Antibody substitutions against an LpdD-like chaperone-like domain

The target is an LpdD-like chaperone-like domain-containing protein from Methanosarcinaceae.

Target sequence, whose residues carry no prefix: MIQITRKVGRAELILDAKKLGNDYLLTLMGGKEHAGAVAVGVFDEKSQRASSSVISLPGHREEQIALQGARHVSKATRQTTVFIVGIHLDDITPEEIRDTISVSDEMVKSFITFYERSNNTVGEKK

Starting Fv, with heavy (H:) and light (L:) chains each numbered sequentially: VH: EVQLVESGGGVVQPGRSLRLSCAASGFTFSRRWMHWVRQAPGRGLEWVAVINSGGDKTHYVDSVKGRFTISRDNSKNTLYLQMNSLRAEDTAVYFCASESTSKKDDRDYWGQGTLVTVSS VL: DIQMTQSPSSLSASVGDRVTITCRASQSISKLLNWYQQKPGKAPNLLIFAASKLHSGVPSRFSGSGSGTEFTLTISSLQPEDFAAYYCLQFLEEPLTFGQGTRLEIK

Predicted structure:
């Protein structure tokens, strides 16, 4: 399990990643913890494309973050991704919403870089 | 036997350029992420840049972004660092290194370093 | 960026002493921290991988522990050849960051 943390104004976003065999479970939480959206990303070896589906609670912005993040992680890992997003800030402003989406995308990209670097091992040696 | 041998260091004036090379042997260079790490005289280690195995993804420490370019030629087993607009604070011994991972007892490989001195 | 704060900055000890060096991360890095030894004029050498995994060929008097934000390198019985600088490195996120180092001097 690894954890990536970012501060976004008054909030702290925490991305956790855990292996499920070769697949991944990611959670992104901020403010009041909850399950706002759950997305599943999949990769199709034949088409070389990733796609994702999402189930959301009465939340709105988490759906976009979950859907895009799950797809991006599945594209990079070529594996299934479960991505749970719960971000809640009282009286959130449009600027805070925009910043949260942007930082969430950066955090997912940072995880992808870590994944790619970790799977660049020689694997034998020694 | 694994070897990483840096070259191209020297004394240059601020604002000038240098290109460092790192010749690799004894391992599958094309499958490893490669790093540059520097150490100013009498100071600690500072990570500078990384390039993935395919050469299409790079990352840099903020102080060198826009001035330094990491690259590689897998057909020649060679890593490069193009350093433009050099500043006095870039004075350091520059090491090339191959990244360890979290998977198992994988090793870092390090060169002996090459000295870059930036002074008027 | 993840800051690594290493302490002490320098340390004098006698052969046979138990020595500890610590690193603190500005945010959780799980166990994604390496320890390196660097002797004067040489490249660094890996001692401990991923907080606690002793690297091949490293004497068993070296050990590492920690997770999250606090990490410790321990030398259980100091030897003359342990005179060196020691660095931690976090490898969770770019930029990868070293602690500022600890210079260990043998009395």
């Amino acid at each position: 399990m690894i954890q990536i943390t970012r501060k976004v104004g008054r909030a702290e976003l925490i991305l956790d990643a855990k292996k499920l065999g070769n697949d991944y479970l990611l959670t992104l939480m901020g403010g009041k913890e909850h399950a706002g959206a759950v997305a599943v990303g999949v990769f199709d070896e034949k088409s070389q494309r990733a796609s994702s589906s999402v189930i959301s609670l009465p939340g709105h912005r988490e759906e976009q973050i979950a859907l895009q993040g799950a797809r991006h992680v599945s594209k990079a890992t070529r594996q299934t991704t479960v991505f749970i997003v719960g971000i809640h800030l009282d009286d959130i402003t449009p600027e805070e919403i925009r910043d949260t989406i942007s930082v969430s995308d950066e955090m997912v990209k940072s995880f992808i870089t870590f994944y790619e670097r970790s799977n660049n091992t020689v694997g034998e040696k020694k | 036997e694994v070897q990483l041998v840096e070259s191209g260091g020297g004394v240059v004036q601020p604002g000038r350029s240098l290109r460092l090379s790192c010749a690799a042997s004894g391992f599958t260079f094309s499958r490893r992420w490669m790093h540059w790490v520097r150490q100013a005289p009498g100071r600690g280690l500072e990570w500078v840049a990384v390039i993935n195995s395919g050469g299409d993804k790079t990352h840099y420490v903020d102080s060198v972004k826009g001035r330094f370019t990491i690259s590689r030629d897998n057909s020649k087993n060679t890593l490069y660092l193009q350093m433009n607009s050099l500043r006095a604070e870039d004075t350091a011994v520059y090491f090339c290194a191959s990244e360890s991972t979290s998977k198992k007892d994988d090793r870092d490989y390090w060169g002996q370093g090459t000295l870059v001195t930036v002074s008027s | 960026d993840i800051q690594m704060t290493q302490s002490p900055s320098s340390l004098s000890a006698s052969v046979g002493d138990r020595v500890t060096i610590t690193c603190r991360a500005s945010q959780s890095i799980s166990k994604l921290l390496n320890w390196y030894q660097q002797k004067p004029g040489k490249a660094p050498n890996l001692l401990i991988f991923a907080a606690s995994k002793l690297h091949s060929g490293v004497p068993s008097r070296f050990s590492g522990s920690g997770s999250g934000t606090e990490f410790t390198l321990t030398i259980s019985s100091l030897q003359p050849e342990d005179f060196a600088a020691y660095y931690c490195l976090q490898f969770l996120e770019e930029p990868l960051t070293f602690g500022q180092g600890t210079r260990l001097e043998i009395k």

Every structure, gain, loss and tie described here is computed rather than measured.

1. Under L:F91L/L:L92F, interaction with the target is predicted to be strongly disfavoured. In the starting design, our first incumbent, both CDR-L3 residues hydrogen-bond to R117 through their backbones, and L:L92 rests against I4. The variant has no reliable pose; a phenylalanine at L:92 may crowd the site.

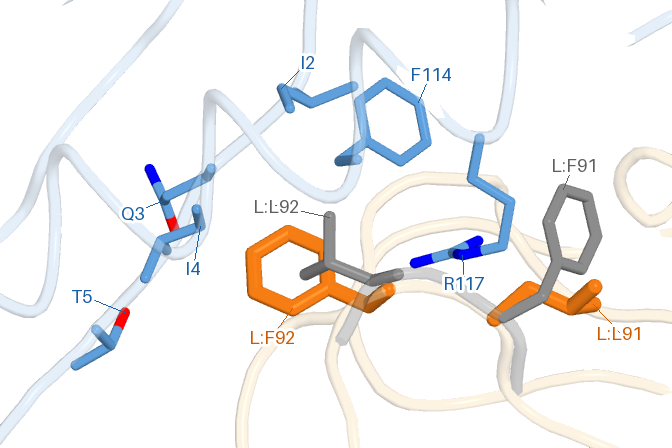
L:F91L/L:L92F on the earlier pose near I4, F114 and R117, with old side chains gray, new ones orange and target residues blue. The close-ups each come from a single predicted structure, whose polar contacts are dashed; the text goes by what most predictions agree on, which may be fewer bonds.

2. The H:K57N/L:F91D variant, modelled with the target, is seemingly a far weaker binder. Asparagine cannot reproduce the salt bridge from H:K57, in CDR-H2, to E116, and aspartate may be costly to bury at L:91. No dependable pose emerges, and either substitution could be responsible.

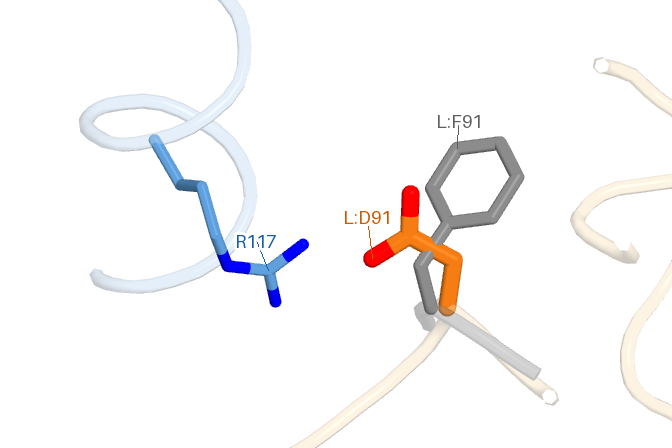
L:F91D on the earlier pose, beside R117.

3. For H:R32Y/L:F91G, predicted binding improves, giving a new incumbent. H:32, in CDR-H1, only grazes N120 before and after, and glycine keeps the backbone hydrogen bond to R117, which needs no side chain. H:K103 loses its contact with N119. These contacts do not explain the gain.

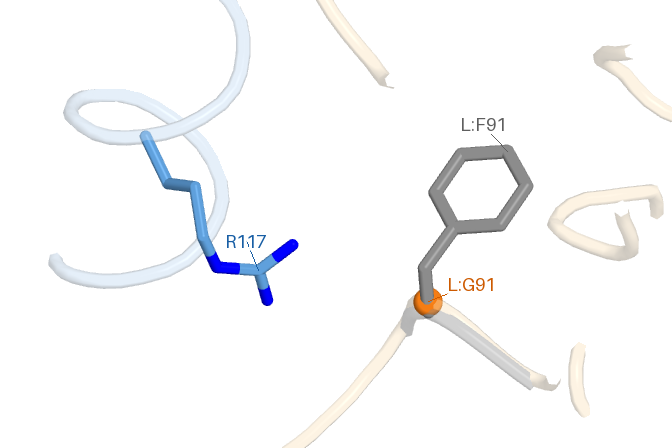
L:F91G beside R117.

4. Under L:K31S/L:L32A, interaction is predicted to be favoured, and both CDR-L1 substitutions carry forward. Neither residue at L:31 steadily touches the target, while alanine at L:32 still meets F114. L:S30 now lies against I2, although L:L92 loses its backbone bond to R117. Smaller side chains may let the loop settle closer.

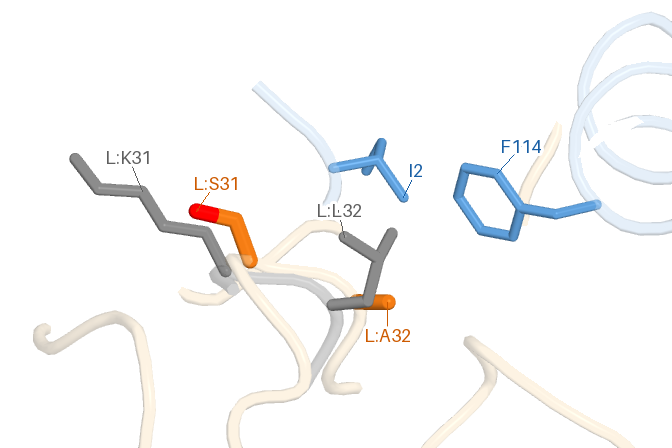
L:K31S/L:L32A near I2 and F114.

5. Modelled in complex, H:D56S/L:S30V looks a far weaker binder, with no trustworthy pose. H:D56 has no steady contact to lose, but L:S30 hydrogen-bonds to the backbone of M1 and Q3 and touches I2. Valine has no hydroxyl to offer that backbone, which makes it the likelier culprit.

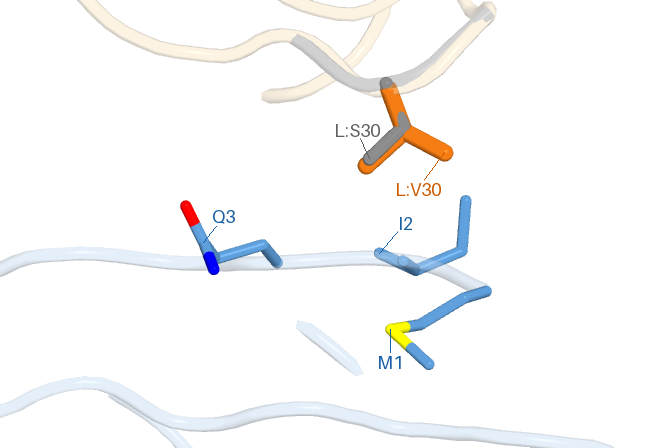
L:S30V on the earlier pose, near M1, I2 and Q3.

6. With L:S30Y/L:L92F, predicted binding worsens sharply and the pose becomes uncertain. In the incumbent, L:S30 and L:L92 both lie against I2, and the leucine also meets F114. Two aromatic rings may not fit here, and tyrosine's hydroxyl probably reaches too far to replace serine's.

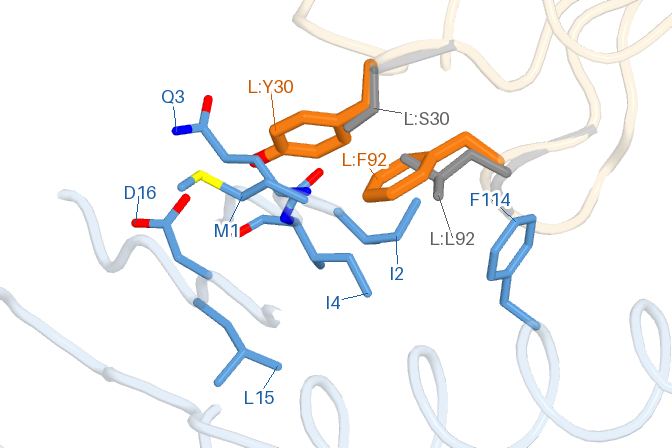
L:S30Y/L:L92F on the earlier pose, near M1, I2, Q3 and F114.

7. Under H:W33G/H:T101Q, interaction is expected to be strongly disfavoured. H:W33, in CDR-H1, spreads across T113, E116 and R117 on the target's helix, whereas H:T101, in CDR-H3, only brushes R117 and S118. Losing the broad indole ring plausibly explains why no convincing pose remains.

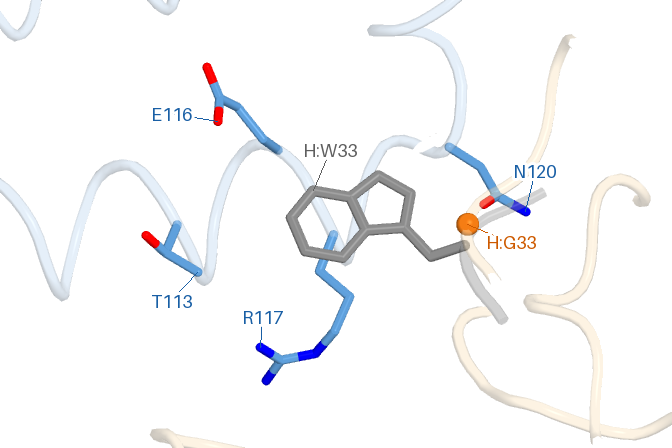
H:W33G on the earlier pose, facing T113, E116 and R117.

8. The modelled L:G91S/L:E93R variant appears a far weaker binder and finds no secure pose. L:G91 offers R117 a backbone bond, which serine could in principle keep. L:E93, however, lies on I4, hydrogen-bonds to S110 and forms a salt bridge with R6. Arginine there probably turns attraction into repulsion.

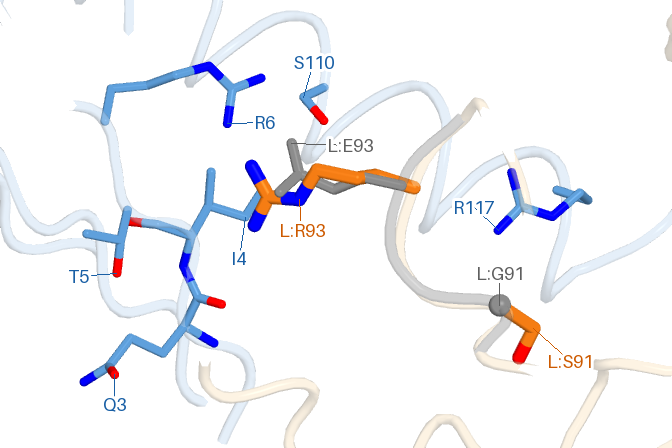
L:G91S/L:E93R on the earlier pose, near I4, R6, S110 and R117.

9. For H:D56W/L:S30F, predicted binding falls steeply, without a reliable pose. Phenylalanine cannot make serine's hydrogen bonds to M1 and Q3, echoing trial 5. But both trials also replace H:D56, so that residue could matter despite lacking steady contacts.

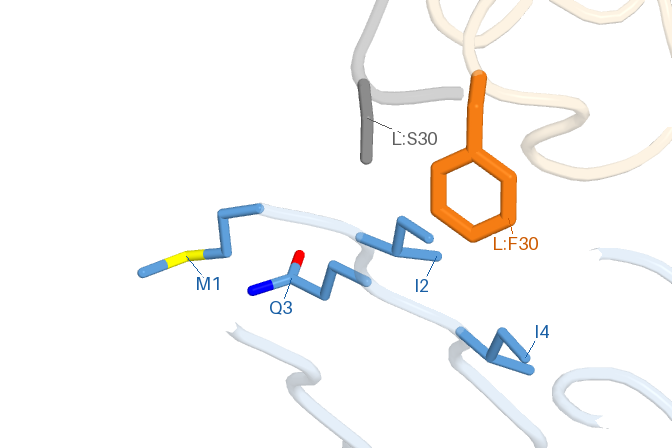
L:S30F near M1, I2, Q3 and I4.

10. Under H:N52E/L:L92T, interaction is predicted to be heavily disfavoured, and the pose is unresolved. Threonine is shorter and more polar than leucine, so it probably covers I2 and F114 poorly. H:N52 makes no steady contact, though a new charge in CDR-H2 may also contribute.

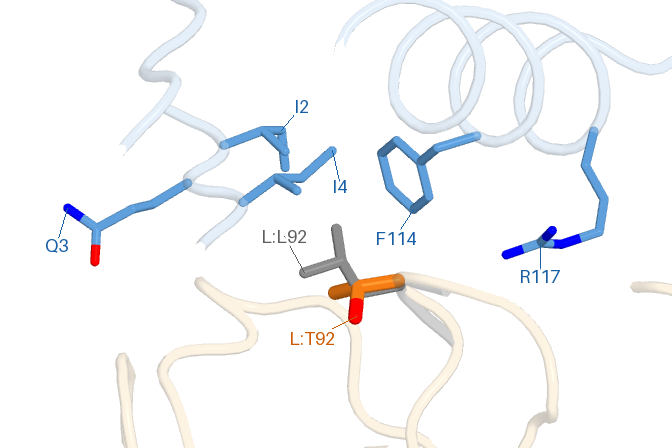
L:L92T on the earlier pose, near I2 and F114.

11. In the model, L:G91M/L:L92I is seemingly a weaker binder, and we keep the incumbent. Methionine retains the backbone bond to R117, isoleucine still meets I2 and F114, and L:S28 gains contact with Q3. H:E99 loses its salt bridge with R117, perhaps reflecting a shifted fit around that arginine.

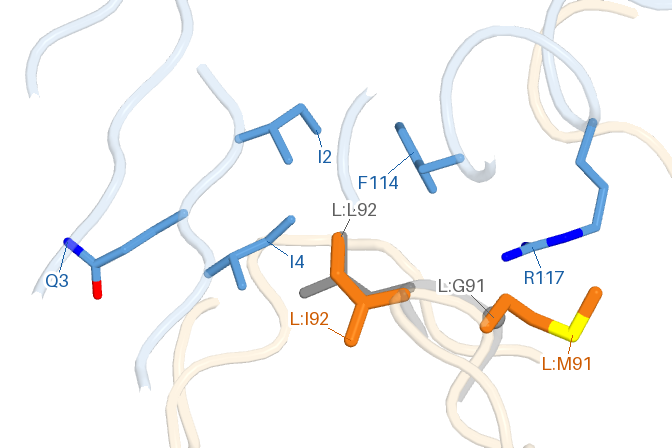
L:G91M/L:L92I near I2, F114 and R117.

12. With H:E99L/L:I29V, predicted binding improves, and this becomes the incumbent. H:99, in CDR-H3, gives up both its packing and its salt bridge with R117, while L:29 has no steady contact either way. Further along CDR-H3, H:T101 now lies against R117 and bonds through its backbone to S118, which H:S102 also touches. These contacts may outweigh the lost bridge, whose absence alone therefore seems a poor explanation for trial 11.

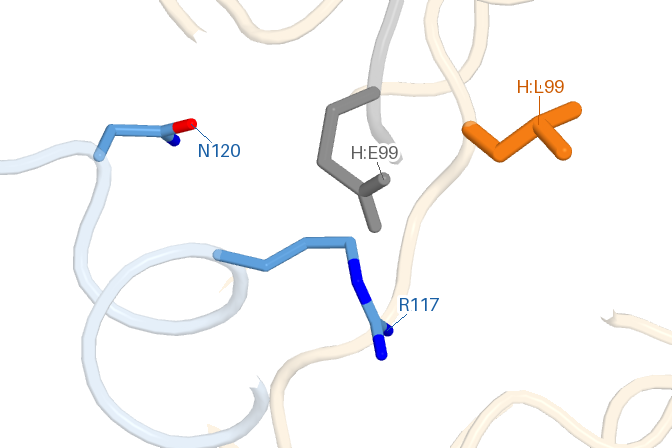
H:E99L near R117 and N120.

13. Under H:S53N/H:K103E, interaction is predicted to be essentially unaffected, so the incumbent stays. H:53, in CDR-H2, loses its hydrogen bond to the backbone of T121, and H:103 goes from grazing M1 to grazing I2. Both positions seem peripheral.

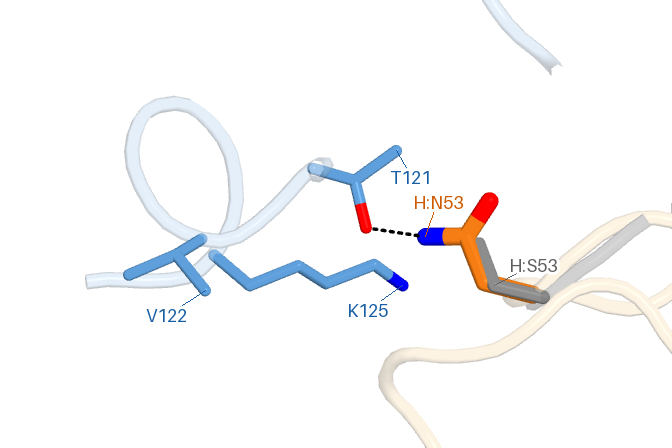
H:S53N near T121, V122 and K125.

14. The H:S53N/L:H55K variant, modelled in complex, seems no different as a binder and is not kept. This time the asparagine hydrogen-bonds to N120, while L:55, in CDR-L2, still makes no steady contact. H:Y32 and H:D105 gain contacts with T121, and H:S102 loses its bond to the backbone of S118. These exchanges may roughly cancel.

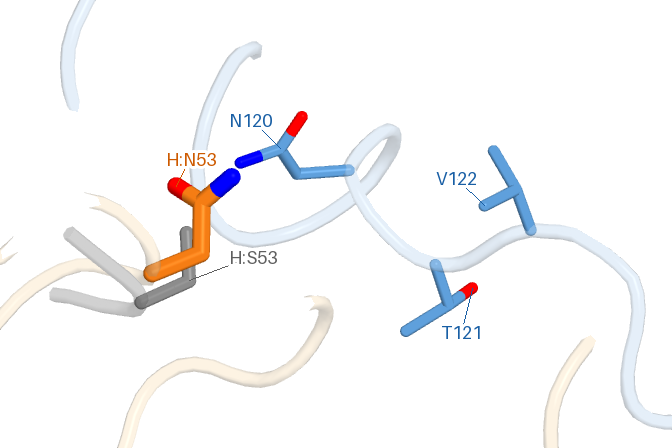
H:S53N near N120, T121 and V122.

15. For H:R31I/L:S30N, predicted binding worsens. Asparagine keeps serine's contact with I2 and its bond to the backbone of Q3, and also packs against Q3, which may be why a pose survives here. H:I31, in CDR-H1, merely skims N120 and its neighbours, much as arginine skimmed N120. H:S102 loses its bond to S118, but that also happens in trial 14, so the decline remains unexplained.

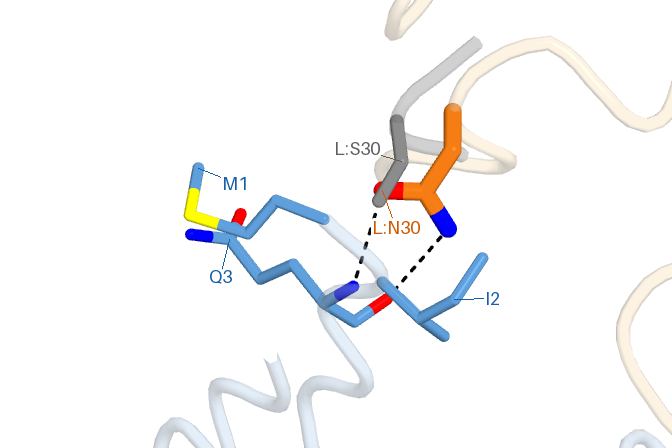
L:S30N near M1, I2 and Q3.

16. Under H:K103E/L:H55K, interaction is expected to be about unchanged, and the incumbent stands. H:103 loses only a glancing contact with M1, and L:55 again has no steady partner. Charge probably matters little at these outlying positions.

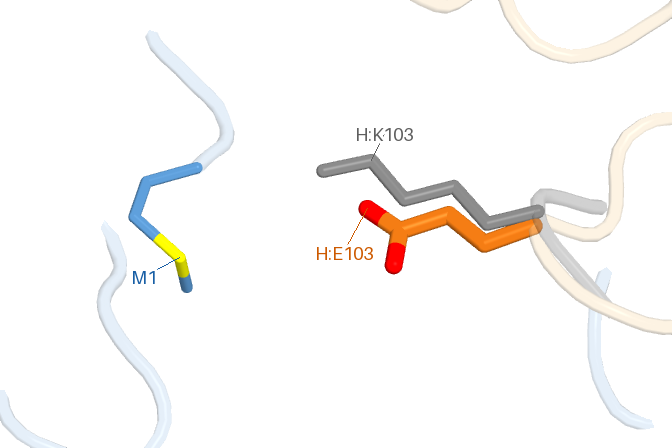
H:K103E near M1.

17. Modelled with the target, H:Y32L/H:T101N appears about as good a binder as the incumbent, which remains. H:32 trades a faint touch on N120 for packing against T121. H:N101 keeps threonine's contacts and adds hydrogen bonds to R117 and S118, but H:S102 lets go of S118, possibly offsetting them.

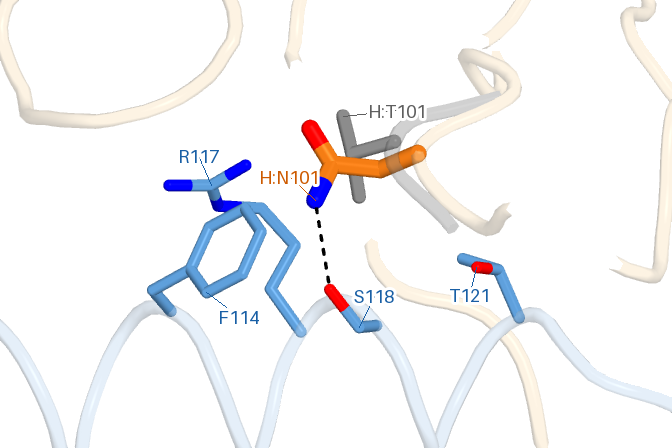
H:T101N near R117, S118 and T121.

The best design is thus the incumbent from trial 12, predicted to bind far better than the start. It carries H:R32Y/H:E99L/L:I29V/L:K31S/L:L32A/L:F91G, all introduced in pairs, so no single substitution can claim the credit.

Final sequence: VH: EVQLVESGGGVVQPGRSLRLSCAASGFTFSRYWMHWVRQAPGRGLEWVAVINSGGDKTHYVDSVKGRFTISRDNSKNTLYLQMNSLRAEDTAVYFCASLSTSKKDDRDYWGQGTLVTVSS VL: DIQMTQSPSSLSASVGDRVTITCRASQSVSSALNWYQQKPGKAPNLLIFAASKLHSGVPSRFSGSGSGTEFTLTISSLQPEDFAAYYCLQGLEEPLTFGQGTRLEIK

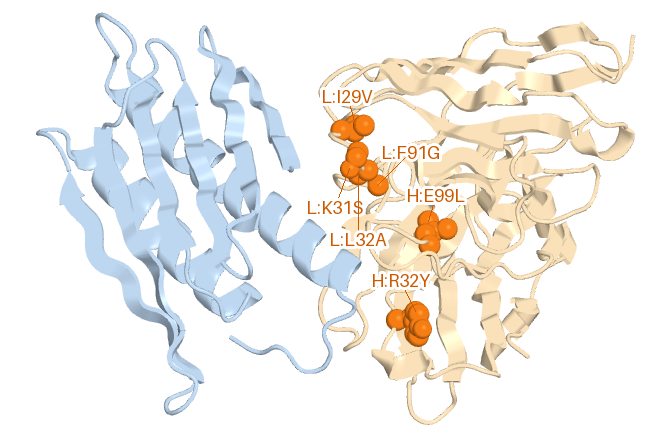
The final complex, with the target pale blue, the binder pale orange and side chains that differ from the start as orange spheres.

So what does this target want? The predictions favour a binder that grips its N-terminal strand and C-terminal helix together. On the strand, they favour a small hydrogen-bonding residue at L:S30 for the backbone of Q3, L:Q27 for the backbone of T5, and an acid at L:E93 for R6. Leucine at L:92 spans I2 and F114, with small residues nearby at L:A32 and L:G91.

On the helix, they favour the broad ring of H:W33, a positive H:K57 opposite E116 and a negative L:E94 opposite R117. That arginine also bonds to the backbone of L:91 and L:92, while the small, polar H:T101 and H:S102 engage S118. The salt bridge from H:E99 appears dispensable, and H:53, H:103 and L:55 tolerate the substitutions tried.

Bearing in mind that every trial changes two residues, the predictions argue against hydrophobic or aromatic side chains at L:30, replacing the leucine at L:92, reversing the charge at L:93, and stripping away H:W33 or H:K57.